Client: The target is SlyA, a transcriptional regulator from Yersinia pestis bv. Antiqua. What is its binding site like?

Target sequence: MESTLGSDLARLVRVWRALIDPRLKPLELTQTHWVTLYNINRLPPEQSQIQLAKAIGIEQPSLVRTLDQLEEKGLITRHTCANDRRAKRIKLTEQSSPIIEQVDGVICSTRKEILGGISSDEIAVLSGLIDKLEKNIIQLQTK

Starting minibinder, 84 residues: SSMLKQLQGYYRQVFEYLESLLKQGYTAGEAKKLATEFFDDPDELDNLKDAAETSLREGDSEALRNFFESYAESDYAFLKQMLS

This is the structural model for those sequences.
């Protein structure tokens, strides 16, 4: 595989998560556990399992295994939606609130460390360059 | 967005590489071992192996393709959140 912007972005995500992961081990959460909790918390409430699996990037059977583990820990519940009895919706429990707070805190503090020495102007330039590339690609696609 | 399309392009290349190996007779376990070039986390590698096993069992590449397509969206969402 040649190195590309796409491969660099994917690698950035991997090393970023690898820095967070050991900081959450004291909560007895694997990477899959805290990634799942983070996504449940940040997405609109009561996501379906299909929607959540897509957001995380795993197959639904693998998500079910993770959700079983999180439910066993008392951190989530699953229930059938009244409008679609085939769909299960996922909720964070009240018991999960202090754990969610710690996960968010670690993610936030780690983000601040990673972005240390990078100004908001530099981040805005990066975002602007990405926007410019997108505009150029769209223009080339539309003739 | 451009970032999402870059990630999609990358993960499509990884998918095509691993799909080709499975079509040549590699096992899901062998695909997982070679995928350590792209993923470091043991849970991610196990999820990839599960998708590869499903694709081999069902005689198509859908589970493996969906794994990588979902990952591109997940990486994009993570980066947007972290860089905002």

Consultant: It is mostly helical, with a hydrophobic surface around Leu5, Leu9, Val13 and Trp16, and charged residues such as Arg14, Arg17 and Glu59. All the structures and binding outcomes here are computed, not measured. Each trial mutates the binder and is compared with the parent, the best design so far.

Client: Should I prioritize Leu7Lys?

Consultant: No, predicted binding falls sharply. Leu7, in the binder's first helix, rests against target Leu9 and Ala10. With lysine, no reliable bound arrangement emerges, plausibly because burying a charge there is costly.

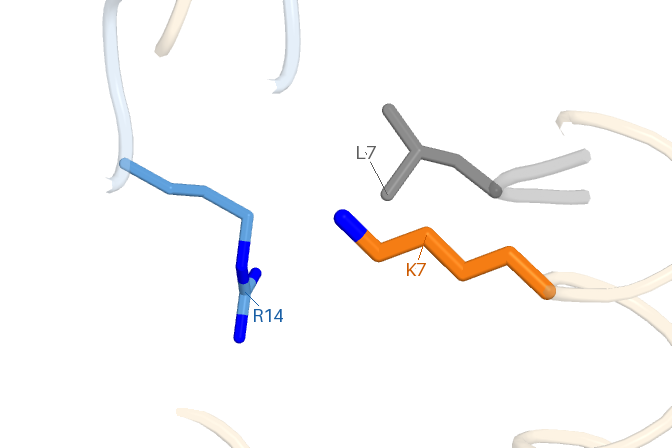
Leu7Lys near target Arg14, with the old binder overlaid on the new pose; the old side chain is gray, the new one orange and target residues blue. The close-ups each come from a single predicted structure, whose polar contacts are dashed; the text follows the consensus of the predictions, so the two can differ.

Client: What would you expect from Asp41Thr + Leu79Val?

Consultant: Probably much weaker binding. The binder's loop residue Asp41 touches target Gln31 and lies near the like-charged Asp21, while Leu79 in helix 4 meets target Leu9, Leu12 and Val13. The variant cannot be placed with confidence, and neither mutation can be blamed alone.

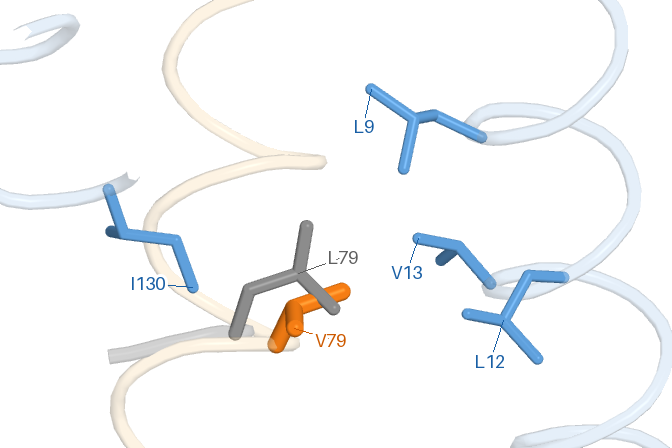
Leu79Val with target Leu9, Leu12, Val13 and Ile130.

Client: Is Gln6Gly a stronger or weaker binder than the parent?

Consultant: Far weaker, by prediction. Gln6 lies against target Leu5, and the glycine variant has no dependable pose. Glycine removes the side chain and may also loosen the binder's first helix.

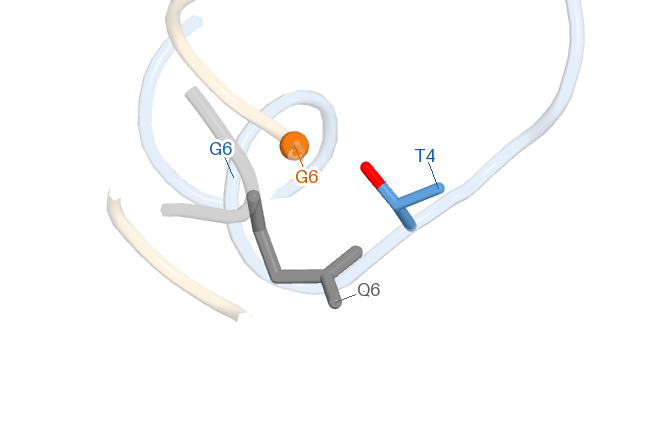
Gln6Gly near target Thr4 and Gly6, with the old binder overlaid.

Client: Will the target be bound less tightly after Asn47Asp?

Consultant: Yes, that is the prediction. Asn47, in binder helix 3, touches and hydrogen-bonds to target Ser62. Aspartate keeps the bond and adds a salt bridge to target Arg65, so local contacts hardly explain the decline. Farther away, binder Met3 loses target Ile130.

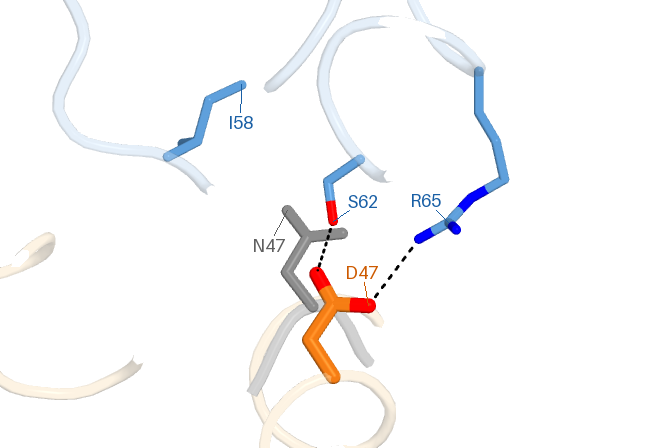
Asn47Asp with target Ile58, Ser62 and Arg65.

Client: After Phe78Gln, is binding more or less avid?

Consultant: Apparently neither; predicted binding is about unchanged. Phe78 in helix 4 nestles against target Val13, Trp16 and Arg17. Glutamine keeps only Arg17 but hydrogen-bonds to it, and binder Asp40 gains a salt bridge to target Arg14, which may compensate.

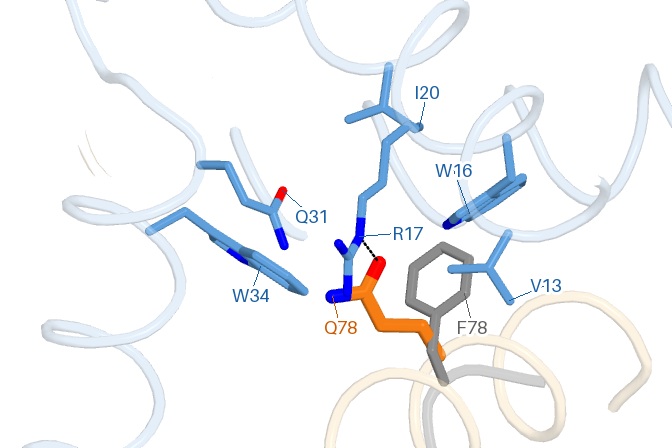
Phe78Gln with target Val13, Trp16 and Arg17.

Client: Does Leu79Phe + Ser84Gln deserve priority?

Consultant: No, modelled binding falls. Phenylalanine keeps target Leu9 and Leu12 but loses Val13. At the binder's tail, positions 82 and 84 both lose backbone hydrogen bonds to target Arg111. Either mutation could be responsible.

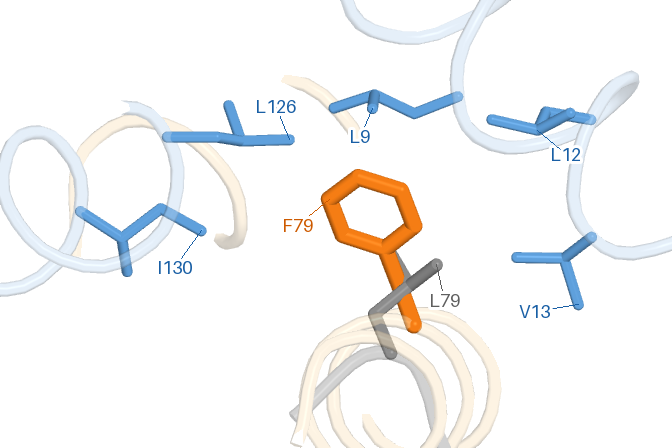
Leu79Phe with target Leu9, Leu12 and Val13.

Client: What, if anything, should Gln6Tyr + Ser84Gln do to binding?

Consultant: Probably nothing. Tyrosine preserves the contact with target Leu5, suggesting that position 6 accepts different sizeable side chains. The tail's bonds to target Arg111 disappear again, so they may be dispensable, unless tyrosine offsets their loss.

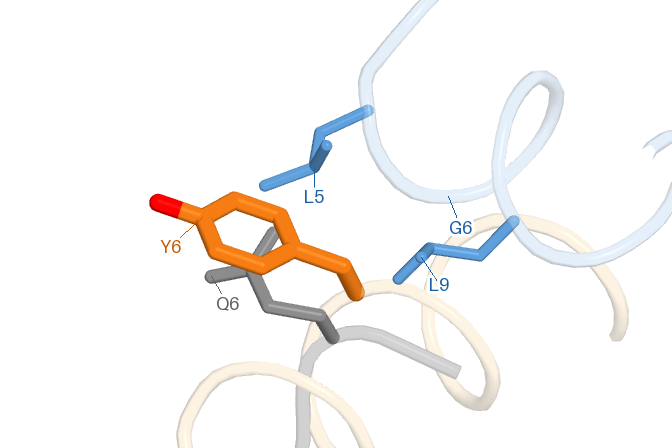
Gln6Tyr with target Leu5, Gly6 and Leu9.

Client: Which describes Tyr10Thr + Ser74Phe, stronger or weaker?

Consultant: Much weaker in the prediction, with no trustworthy pose. Tyr10 in helix 1 covers target Gly6, Ser7 and Ala10, while Ser74 in helix 4 hydrogen-bonds to target Arg17 and the Ile56 backbone. Threonine offers less surface, and phenylalanine replaces a hydroxyl with bulk; either might hurt.

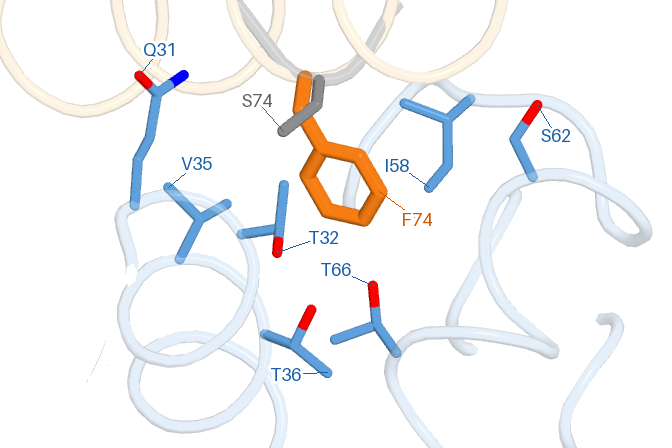
Ser74Phe near target Gln31, Thr32 and Ile58, with the old binder overlaid.

Client: Will Ser2Phe + Phe39Ile loosen the hold on the target?

Consultant: No, predicted binding is far tighter, and this becomes the parent. Ser2 in helix 1 touches target Leu133 and Glu134; phenylalanine also reaches target Leu5 and Ile137. Loop position 39 only grazes target Arg14 before and after, though its neighbors gain contacts there. Burying the ring among hydrophobic residues is a plausible cause, but the mutations are not tested separately.

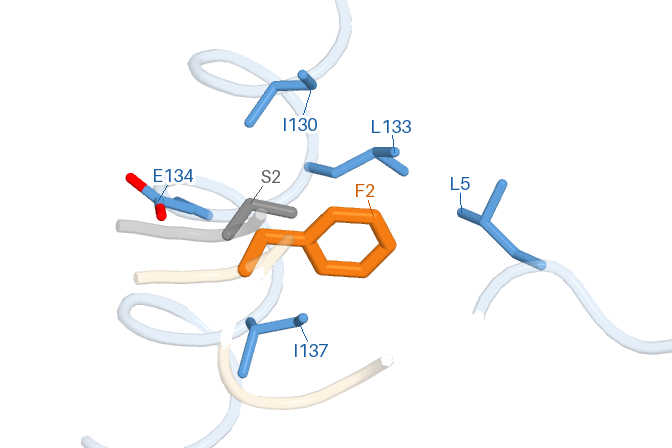
Ser2Phe with target Leu5, Leu133, Glu134 and Ile137.

Client: Does Glu73Arg bind more or less avidly?

Consultant: Slightly more, the prediction suggests, and it is carried forward. Glu73 in helix 4 merely brushes target Ile56 and Gly57. Arginine settles against Gly57 and forms a salt bridge with target Glu59, so positive charge may suit this loop.

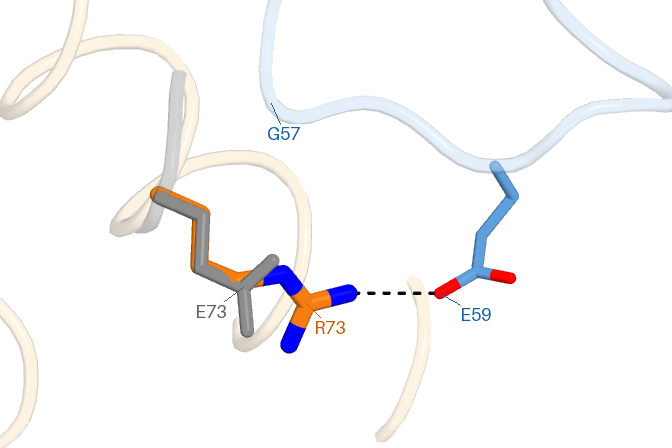
Glu73Arg with target Gly57 and Glu59.

Client: Should I prioritize Leu79Val on its own?

Consultant: There is no particular reason to; computed binding is about the same. Valine keeps target Val13 but no longer reaches Leu9 or Leu12. That tolerance casts suspicion on Asp41Thr in the earlier pair, although the parent differs.

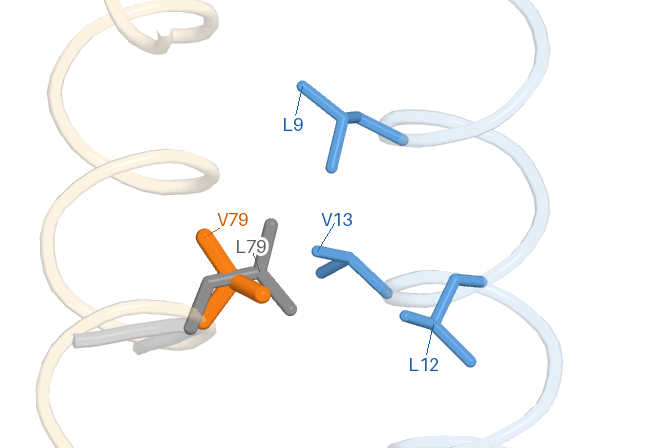
Leu79Val with target Leu9, Leu12 and Val13.

Client: What would you expect Glu37Lys to do?

Consultant: Probably nothing to binding. This helix 2 residue hydrogen-bonds to target Arg14 through its backbone, and lysine does likewise, which may be why reversing the charge matters little.

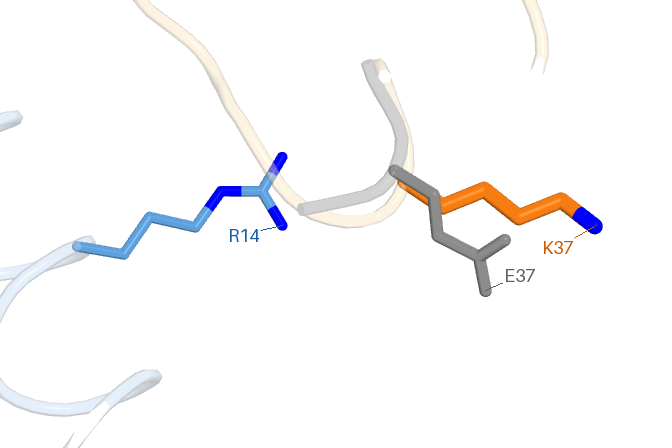
Glu37Lys with target Arg14.

Client: Is Ser70His + Ser84Tyr stronger or weaker than the parent?

Consultant: It is predicted to be far weaker. Ser70 in helix 4 skims the target's Gly57 to Glu59 loop, whereas histidine presses on Ile58. Tyrosine trades the backbone bond to target Arg111 for contact with Ser127. Binder Arg73 also loses its salt bridge. Crowding at the loop is possible, but neither mutation is isolated.

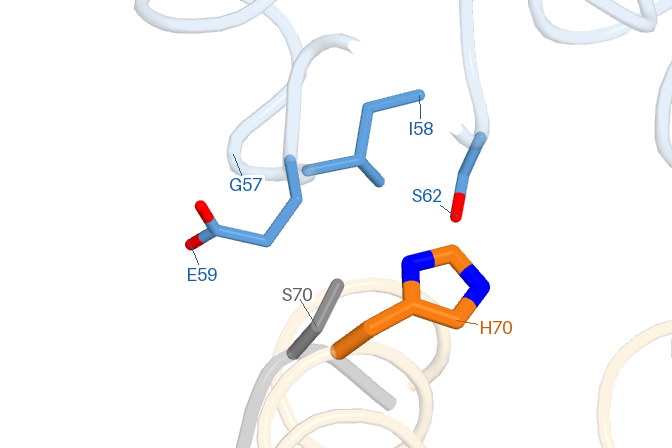
Ser70His with target Gly57, Ile58 and Glu59.

Client: Will the target be held less tightly after Phe2Met + Asn47Thr?

Consultant: Yes, as modelled. Methionine keeps target Leu133 and gains Ile130, but gives up Leu5 and Ile137. Threonine hydrogen-bonds to target Arg65, which Asn47 scarcely reaches, and binder Arg73 loses its salt bridge. This fits a preference for the ring at position 2 without proving it.

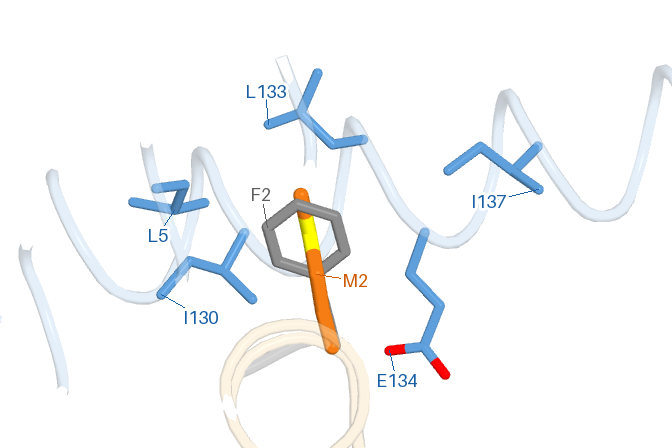
Phe2Met with target Leu5, Ile130, Leu133 and Ile137.

Client: After Ala77Ile, is binding more or less avid?

Consultant: Slightly more by prediction, making this the parent. Ala77 in helix 4 hardly reaches target Ala55 and Ile56; isoleucine rests on Ala55, probably burying more hydrophobic surface. Binder Asp50 gains a salt bridge to target Arg65 while binder Arg73 loses its own, so the Arg73 bridge seems inessential.

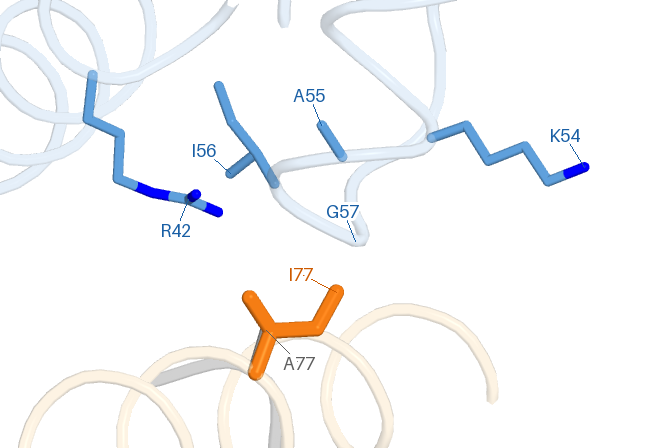
Ala77Ile with target Lys54, Ala55 and Ile56.

Client: Is Ile39Leu + Asn47Asp worth prioritizing?

Consultant: Not particularly; expected binding stays level. Leucine loses the faint contact with target Arg14. Aspartate keeps the bond to target Ser62 and again pairs with Arg65, a salt bridge that brings no net gain in either trial.

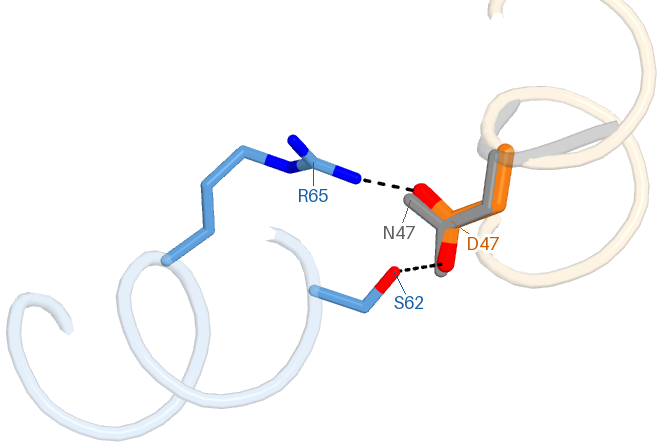
Asn47Asp with target Ser62 and Arg65.

Client: What do you expect of Asp40Trp?

Consultant: Probably no change in binding. Asp40, in a binder loop, forms a salt bridge with target Arg14. Tryptophan instead spreads over target Arg14, Val15 and Ala18, perhaps an even exchange of charge pairing for buried surface.

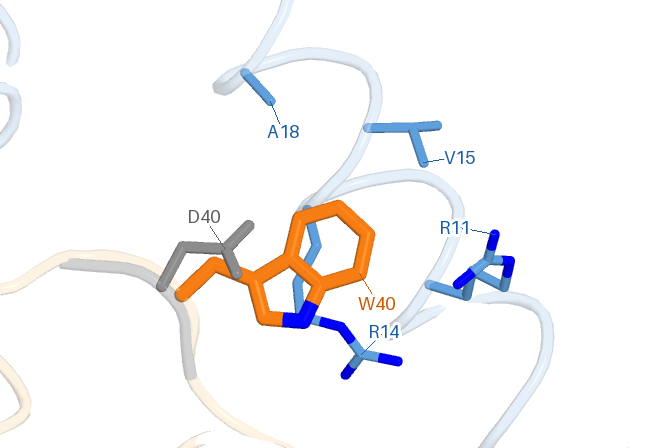
Asp40Trp with target Arg14, Val15 and Ala18.

Client: Does Asp46Glu make a stronger binder or a weaker one?

Consultant: Neither; it is predicted to bind equivalently. This helix 3 position keeps its charge and has no lasting target contact with either side chain.

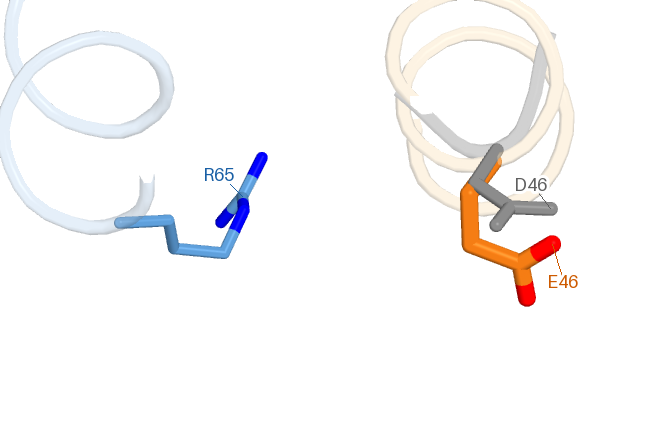
Asp46Glu with target Arg65.

Client: Which design ranks best overall?

Consultant: The one carrying Ser2Phe + Phe39Ile + Glu73Arg + Ala77Ile. Its predicted binding is far better than the starting design's, and its interface is modelled with confidence.

Its sequence: SFMLKQLQGYYRQVFEYLESLLKQGYTAGEAKKLATEFIDDPDELDNLKDAAETSLREGDSEALRNFFESYARSDYIFLKQMLS

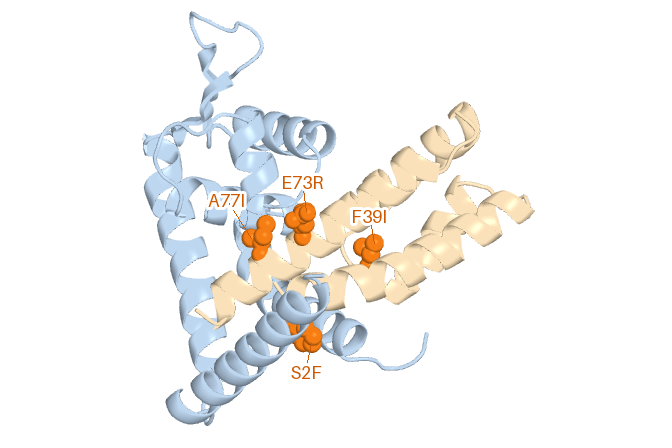
The whole final complex, with the target pale blue, the binder pale orange and side chains that differ from the start as orange spheres.

Client: So what does this target want from a binder?

Consultant: The predictions favor hydrophobic contact from binder helices 1 and 4. In helix 1, that means Phe2 against target Leu5, Leu133 and Ile137, Leu7 against target Leu9 and Ala10, a sizeable side chain at position 6, and probably the ring of Tyr10. In helix 4, Phe78, Leu79 and Met82 cover the patch around target Val13 and Trp16, though glutamine at 78 or valine at 79 is tolerated. Binder Arg73 and Ile77 each add a little, while the substitutions tried at 37, 40 and 46 make little difference.

The predictions argue most directly against lysine at binder position 7 and glycine at 6, and give no support to aspartate at 47. On the less certain evidence of paired mutations, they also favor keeping Asp41, leaving Ser70 and Ser74 small, and avoiding phenylalanine at 79.